# Side-Chain Substitutions in a Minibinder Against a Peptidase C39-like Protein

The target was a peptidase C39-like domain-containing protein from Clostridia: MIERFNYRSNRDIDLGSEPINGQGTGSVSVCRYGLFPMSYNGCEIIAVYNLRLLLGTPRPLCDIAREIYPYGCLVFGVFGTHPYALKRYFNSNGLPVHMIKDYYMFRKVFAGKRYGILSFWNDTTVFKGLHTVCVENTPEGLKVYNRSNKKTEPVIYNSIDDYMDFGRFICGYYVD

The starting design was a helical minibinder of 66 residues: MDVEERIEFVERNLDSLVHLDDDSLDMILQILKRLKKKKPNNPKIQKLAKKIEEVVDKILEKRKKQ

Predicted complex (target, then binder):
């Protein structure tokens, strides 16, 4: 019921054709997931949206949200989306995207890949404590999409260790 | 809207947690543990976190008995 109502509202919002950065800004900020706007809880849904855009297999944000909600949404969206739920999403959509829970193994495997997703604890700046971002290995470094609520551009870090560490890491996704 | 206010709103609808799998319920418990640590002097958050934990624990315990 909630996701059906949100779907109708979300599908009318034009998000353009570029990856989303700054979930607290622009059109995405008023999209809904559970009982809340995506400015608060949308990072996992946005990460999937951004990844699919970069892969050339785009999917509307509203469709992604509706599909993940039944199995991934935590407490009506108060706590966003379970990071492991994205594994189910990618498998059910036939995408070659795989999850690793160990930071050092993920780092080793992801070094040879271009696109991924990082999910991690961010206790100092986020009430729910979870954040999830789409990432890209580029010649300039690790490009992080939707790095924060307000940054409207991706942020580039010299390496994954400049952005992530063992203590915060929950899981990572890489694309074969 | 303040996230604490939104947590209060969902309090009356916690019955829906019965539809979540064990991994999701465990993730909620981890989030609540961290939230209580971040806001140790907020009695409203502490009370609501305990209420959600009680619901989750009951669901998990009931599943063990099946």
């Amino acid at each position: 019921m909630i996701e059906r109502f949100n779907y109708r509202s979300n599908r009318d919002i034009d998000l353009g054709s570029e990856p989303i950065n700054g979930q607290g800004t622009g059109s995405v900020s008023v999209c809904r997931y559970g009982l809340f706007p995506m400015s608060y809880n949308g990072c996992e849904i946005i990460a999937v949206y951004n990844l699919r855009l970069l892969l050339g297999t785009p999917r509307p944000l509203c469709d992604i949200a509706r599909e993940i909600y039944p199995y991934g949404c935590l407490v009506f969206g108060v706590f966003g989306t379970h990071p492991y739920a994205l594994k189910r999403y990618f498998n059910s959509n036939g995408l070659p995207v795989h999850m690793i829970k160990d930071y050092y193994m993920f780092r080793k495997v992801f070094a040879g890949k271009r696109y991924g997703i990082l999910s991690f604890w961010n206790d100092t700046t986020v009430f729910k404590g979870l954040h999830t971002v789409c990432v890209e290995n580029t010649p300039e470094g690790l490009k992080v999409y939707n790095r924060s609520n307000k940054k409207t551009e991706p942020v580039i870090y010299n390496s994954i260790d400049d952005y992530m560490d063992f203590g915060r890491f929950i899981c990572g996704y890489y694309v074969d | 809207m303040d996230v604490e206010e939104r947590i209060e709103f969902v309090e009356r609808n916690l019955d829906s947690l019965v539809h979540l799998d064990d991994d999701s319920l465990d993730m909620i418990l981890q989030i609540l543990k961290r939230l209580k640590k971040k806001k140790p002097n907020n009695p409203k958050i502490q009370k609501l976190a305990k209420k959600i934990e009680e619901v989750v624990d009951k669901i998990l315990e009931k599943r063990k008995k099946q």

The target site consisted mainly of loops. It included a hydrophobic stretch from Leu74 to Phe79, with His82 nearby, and a segment running from Trp121 through Asp123 and Phe127 to Leu130. The binder engaged it chiefly through helices 1 and 2. All structures and outcomes described here came from computation, not from measurement.

Round 1. With I31V/L35I in place, the complex was predicted to be far less stable than that of the starting design. Binder Ile31 had packed against target Phe79, Trp121 and Leu130, and binder Leu35 against target Phe127. Neither replacement held a steady contact, and the pose shifted. Shortening one side chain and moving the branch point of the other may have spoiled the hydrophobic fit of helix 2.

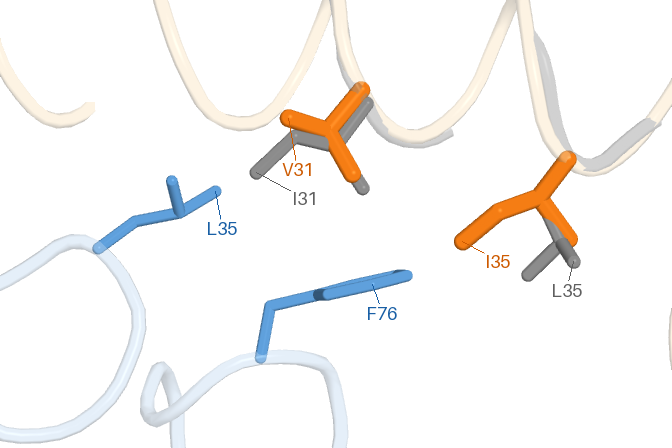
I31V/L35I near target Leu35 and Phe76, with the old binder laid onto the new pose, old side chains in gray, new ones in orange and target residues in blue. Only one of the repeated predictions is pictured each time, with dashes for its possible hydrogen bonds; the text goes by what most predictions agree on, which may be fewer bonds.

Round 2. With L20V/R34K, the binder was expected to bind less avidly. Binder Leu20 had only grazed target Cys73, and valine made no steady contact. Lys34 still packed on target Trp121 but lost the salt bridge that arginine had made with Asp123. Lysine retains the charge, so the reach and shape of the guanidinium group may have mattered, although the two substitutions were not separated.

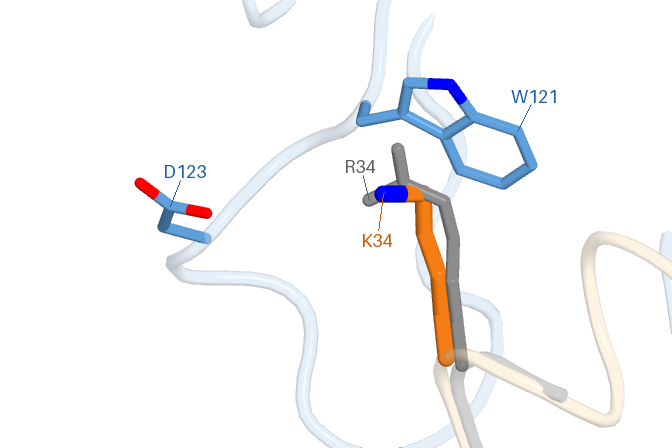
R34K with target Trp121 and Asp123.

Round 3. Predicted binding under E4Q/I31V was severely impaired. Neither residue at binder position 4 held a target contact. Val31 still reached target Phe79, Trp121 and Leu130, but the pose shifted, breaking the salt bridge from binder Arg34 and the hydrogen bond from binder Lys38 to the target Val126 backbone. Together with round 1, this suggested that position 31 needed the full bulk of isoleucine.

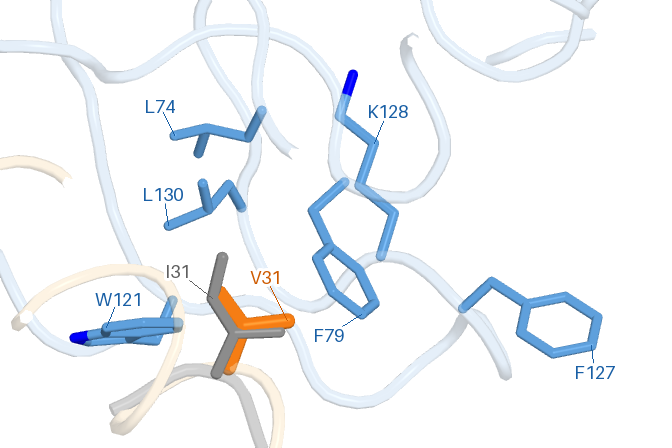
I31V among target Phe79, Trp121, Phe127 and Leu130.

Round 4. The M27S/L32Y variant lost much of its predicted affinity. Binder Met27 had lain against target His82, Pro83 and Trp121, and binder Leu32 against Phe79. The variant could not be placed reliably on the target. Serine may have left a gap, or tyrosine may have crowded the interface.

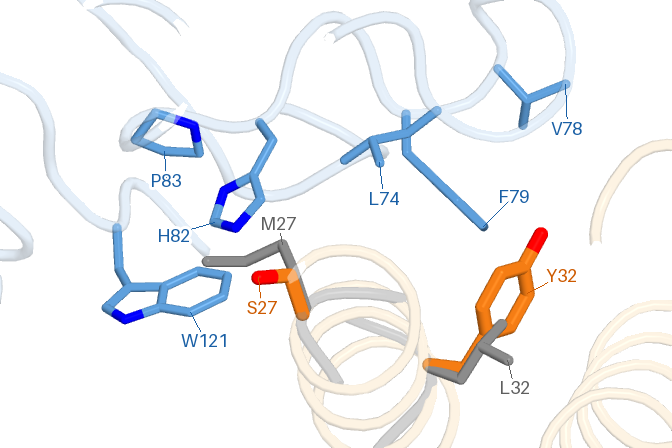
M27S/L32Y laid onto the earlier pose, near target Phe79, His82, Pro83 and Trp121.

Round 5. The computed outcome of I7H/I28V was a complex of about unchanged stability. Binder His7 reached target Phe127, which isoleucine had not steadily done. Binder Val28 kept target Val75 and Phe79 but lost Leu74. The changes may have offset each other, and the starting design remained the current lead.

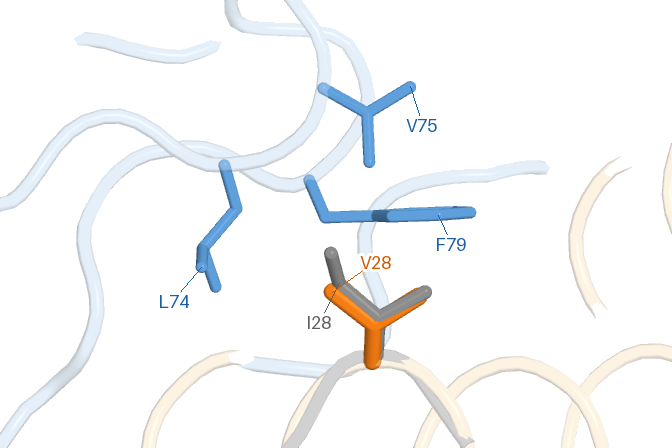
I28V with target Leu74, Val75 and Phe79.

Round 6. Once the binder acquired I28F/L35G, the modelled complex was less stable. Binder Phe28 likewise kept target Val75 and Phe79 but lost Leu74, while Gly35 scarcely reached Phe127. Glycine removes a packing side chain and tends to weaken helices, making it a plausible culprit. New contacts from binder Met1 and Arg6 did not compensate.

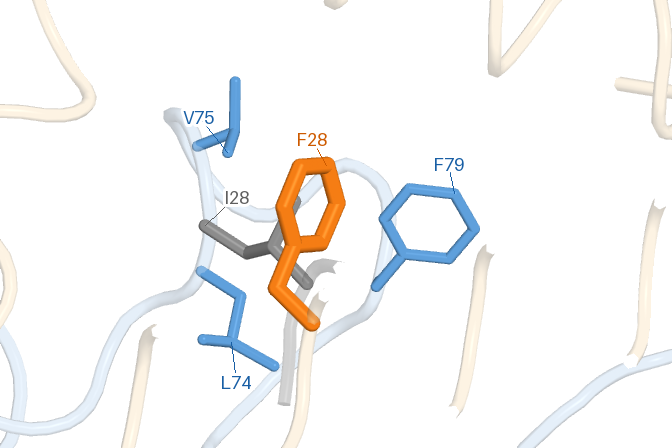
I28F with target Leu74, Val75 and Phe79.

Round 7. With S24K, the binder was predicted to bind far less avidly. Binder Ser24 had sat lightly against target Tyr71, Leu74 and His82. The variant adopted a different pose, in which Lys24 packed on target Phe36. The original niche probably could not accommodate a long, charged side chain.

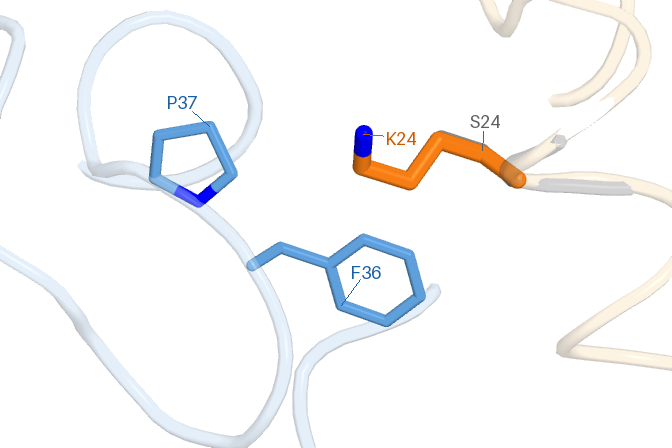
S24K near target Phe36 and Pro37, with the old binder laid onto the new pose.

Round 8. Binding under V10E/I45L was computed to be greatly impaired. Binder Val10 had nestled against target Val75, Phe76 and Val78, and binder Ile45 had touched Phe127. No dependable pose emerged for the variant. Burying a carboxylate among nonpolar groups is costly, so V10E was the likelier cause, though it was not tested alone.

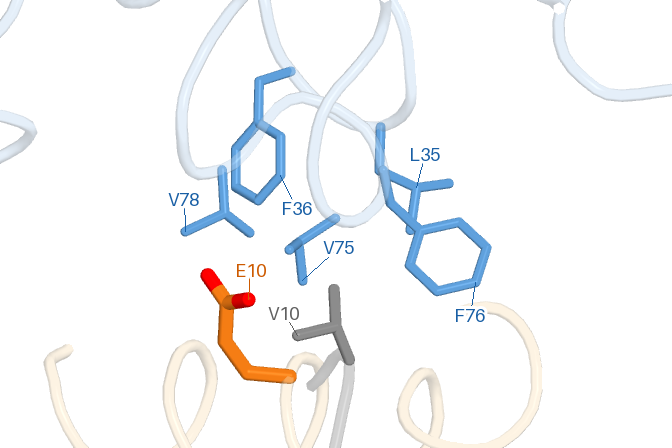
V10E laid onto the earlier pose, near target Val75, Phe76 and Val78.

Round 9. The I7V/L17F variant gained predicted affinity and became the current lead. Binder Val7 now packed on target Phe127, and Phe17 offered Val75 a broader surface than leucine had. Binder Arg6, Phe9 and Val10 gained contacts with target Val78, Phe36 and Phe79, respectively, while binder Ile28 lost Leu74 and Val75. Helix 1 appeared to sit more snugly, but neither substitution could be credited individually.

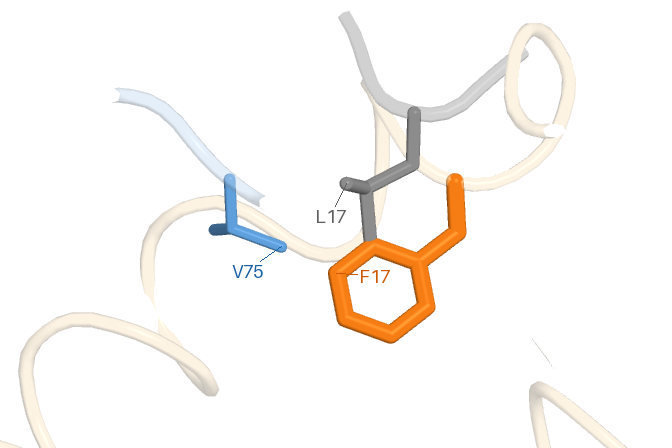
L17F with target Val75.

Round 10. The predicted outcome of K38Y was a more stable complex, and the substitution was carried forward. In the preceding lead, binder Lys38 had hydrogen-bonded to the target Thr125 backbone and packed on Val126. Tyrosine gave up that bond but packed on both Val126 and Phe127, and binder Ile28 regained target Val75. An aromatic ring apparently suited this nonpolar part of the loop better than a flexible, charged chain.

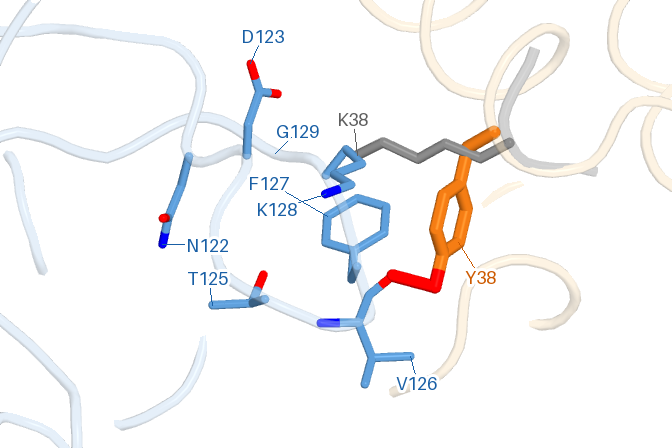
K38Y beside target Thr125, Val126 and Phe127.

Round 11. With S24N added, the complex was predicted to be about as stable as that of the current lead. Binder Ser24 had only brushed target Leu74 and His82, whereas asparagine packed on Leu74, as now did binder Met27. A compact polar residue seemed to fit, but it brought no clear benefit and was not retained in this round.

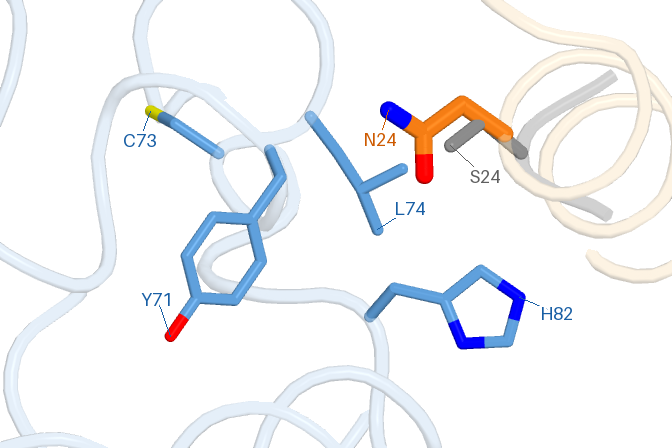
S24N with target Tyr71, Leu74 and His82.

Round 12. With F17I/Q30F, the binder was expected to bind much less avidly. Binder Ile17 still touched target Val75, and Phe30, like glutamine, packed on Trp121. However, the pose shifted, and binder Arg6 lost its hydrogen bond and packing with target Tyr40 and approached the like-charged target Arg32. The contacts did not reveal which substitution caused the movement.

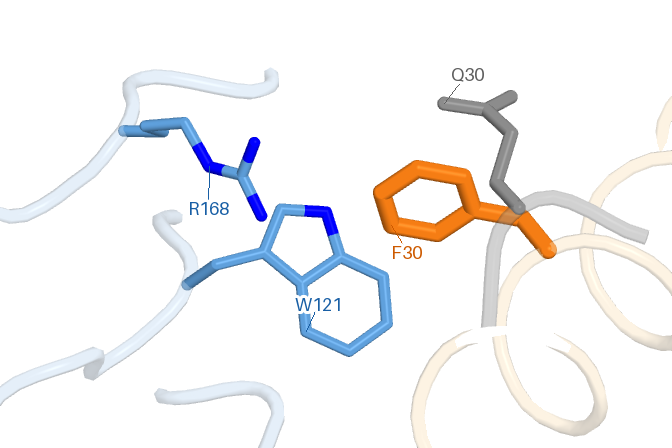
Q30F with target Trp121 and Arg168.

Round 13. Modelled binding under R6Y/I28V was severely impaired. Binder Arg6 had hydrogen-bonded to target Tyr40 and packed on Tyr40, Val78 and Phe79. Tyrosine lost the bond and Phe79 but added Phe36 and Phe127, while binder position 28 exchanged target Val75 for Phe79. Binder Phe9 lost target Val75, and binder Tyr38 lost Phe127. Since I28V had been tolerated in round 5, albeit in another background, the bulky ring at position 6 may have disturbed the surrounding packing.

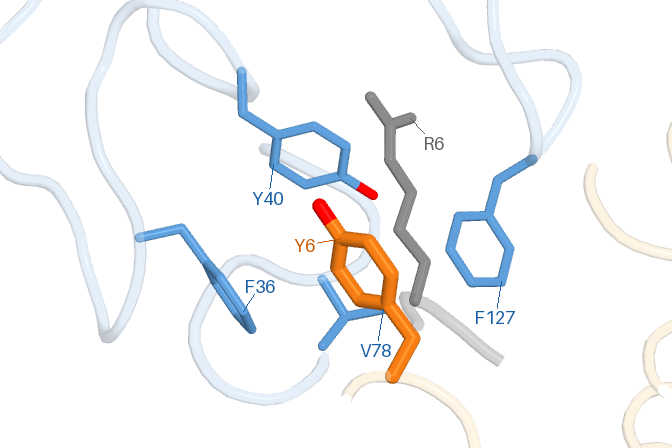
R6Y among target Phe36, Tyr40, Val78 and Phe127, with the old binder laid onto the new pose.

Round 14. The R6L/S24N variant gained predicted affinity and became the current lead. Binder Leu6 packed on target Tyr40 and Phe127 without arginine's hydrogen bond, and Asn24 packed on Leu74 and hydrogen-bonded to the Tyr71 backbone. Binder Val3 gained target Val126, and Val10 gained Val78 and Phe127, although binder Met27 lost Trp121 and Leu130. Because S24N alone had been neutral, the gain probably came from fitting a compact aliphatic residue among the target's rings, possibly with help from the new hydrogen bond.

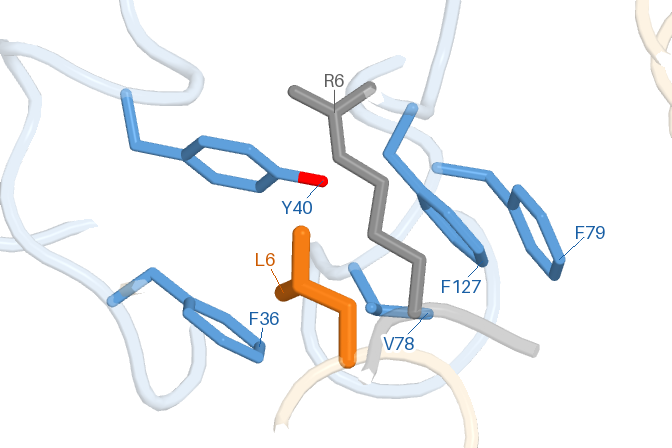
R6L with target Tyr40, Val78, Phe79 and Phe127.

Round 15. The computed outcome of N24F was a greatly destabilized complex. Phenylalanine could not reproduce the side-chain hydrogen bonding of binder Asn24, which had engaged the target Tyr71 backbone beside Leu74, and the variant found no reliable pose. Serine had been acceptable without that bond, so excess size, as with lysine, was the more likely explanation.

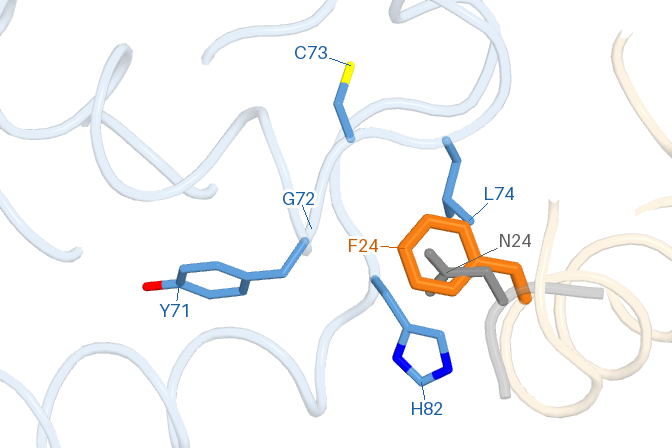
N24F laid near target Tyr71, Leu74 and His82.

The best design was that of round 14. It carried R6L/I7V/L17F/S24N/K38Y and was predicted to bind far better than the starting design, with a confidently modelled interface.

Its sequence was: MDVEELVEFVERNLDSFVHLDDDNLDMILQILKRLKKYKPNNPKIQKLAKKIEEVVDKILEKRKKQ

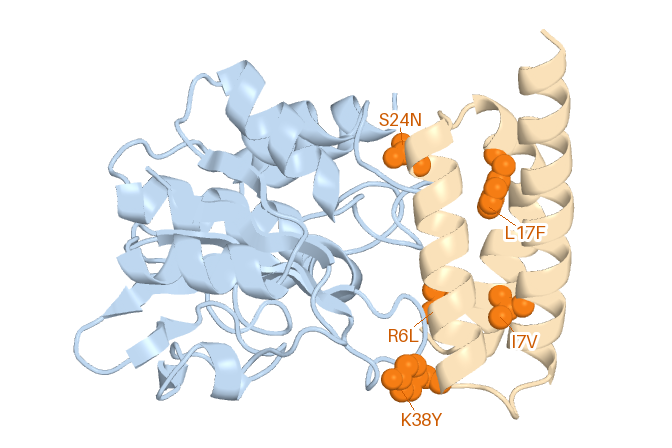
The whole final complex, with the target in pale blue, the binder in pale orange and the side chains that differ from the start as orange spheres.

For this target, the predictions favored a largely hydrophobic face with a few polar anchors. On binder helix 1, they favored leucine at position 6 against target Tyr40 and Phe127, and nonpolar Phe9, Val10 and Phe17 along the target's Val75 to Phe79 stretch. On binder helix 2, Met27 covered target His82 and Pro83, Ile31 lay among Phe79, Trp121 and Leu130, and Leu35 met Phe127. Position 34 was best left as arginine, pairing with target Asp123, and position 38 favored tyrosine, which in the final model packed on and hydrogen-bonded to that same aspartate. Position 24 called for a small polar residue such as serine or asparagine.

The clearest predicted liability was a large side chain at binder position 24. Less certainly, because they were tested only in pairs, the predictions also argued against tyrosine at position 6, a charge at 10, smaller residues at 27 and 31, lysine at 34, and glycine or isoleucine at 35.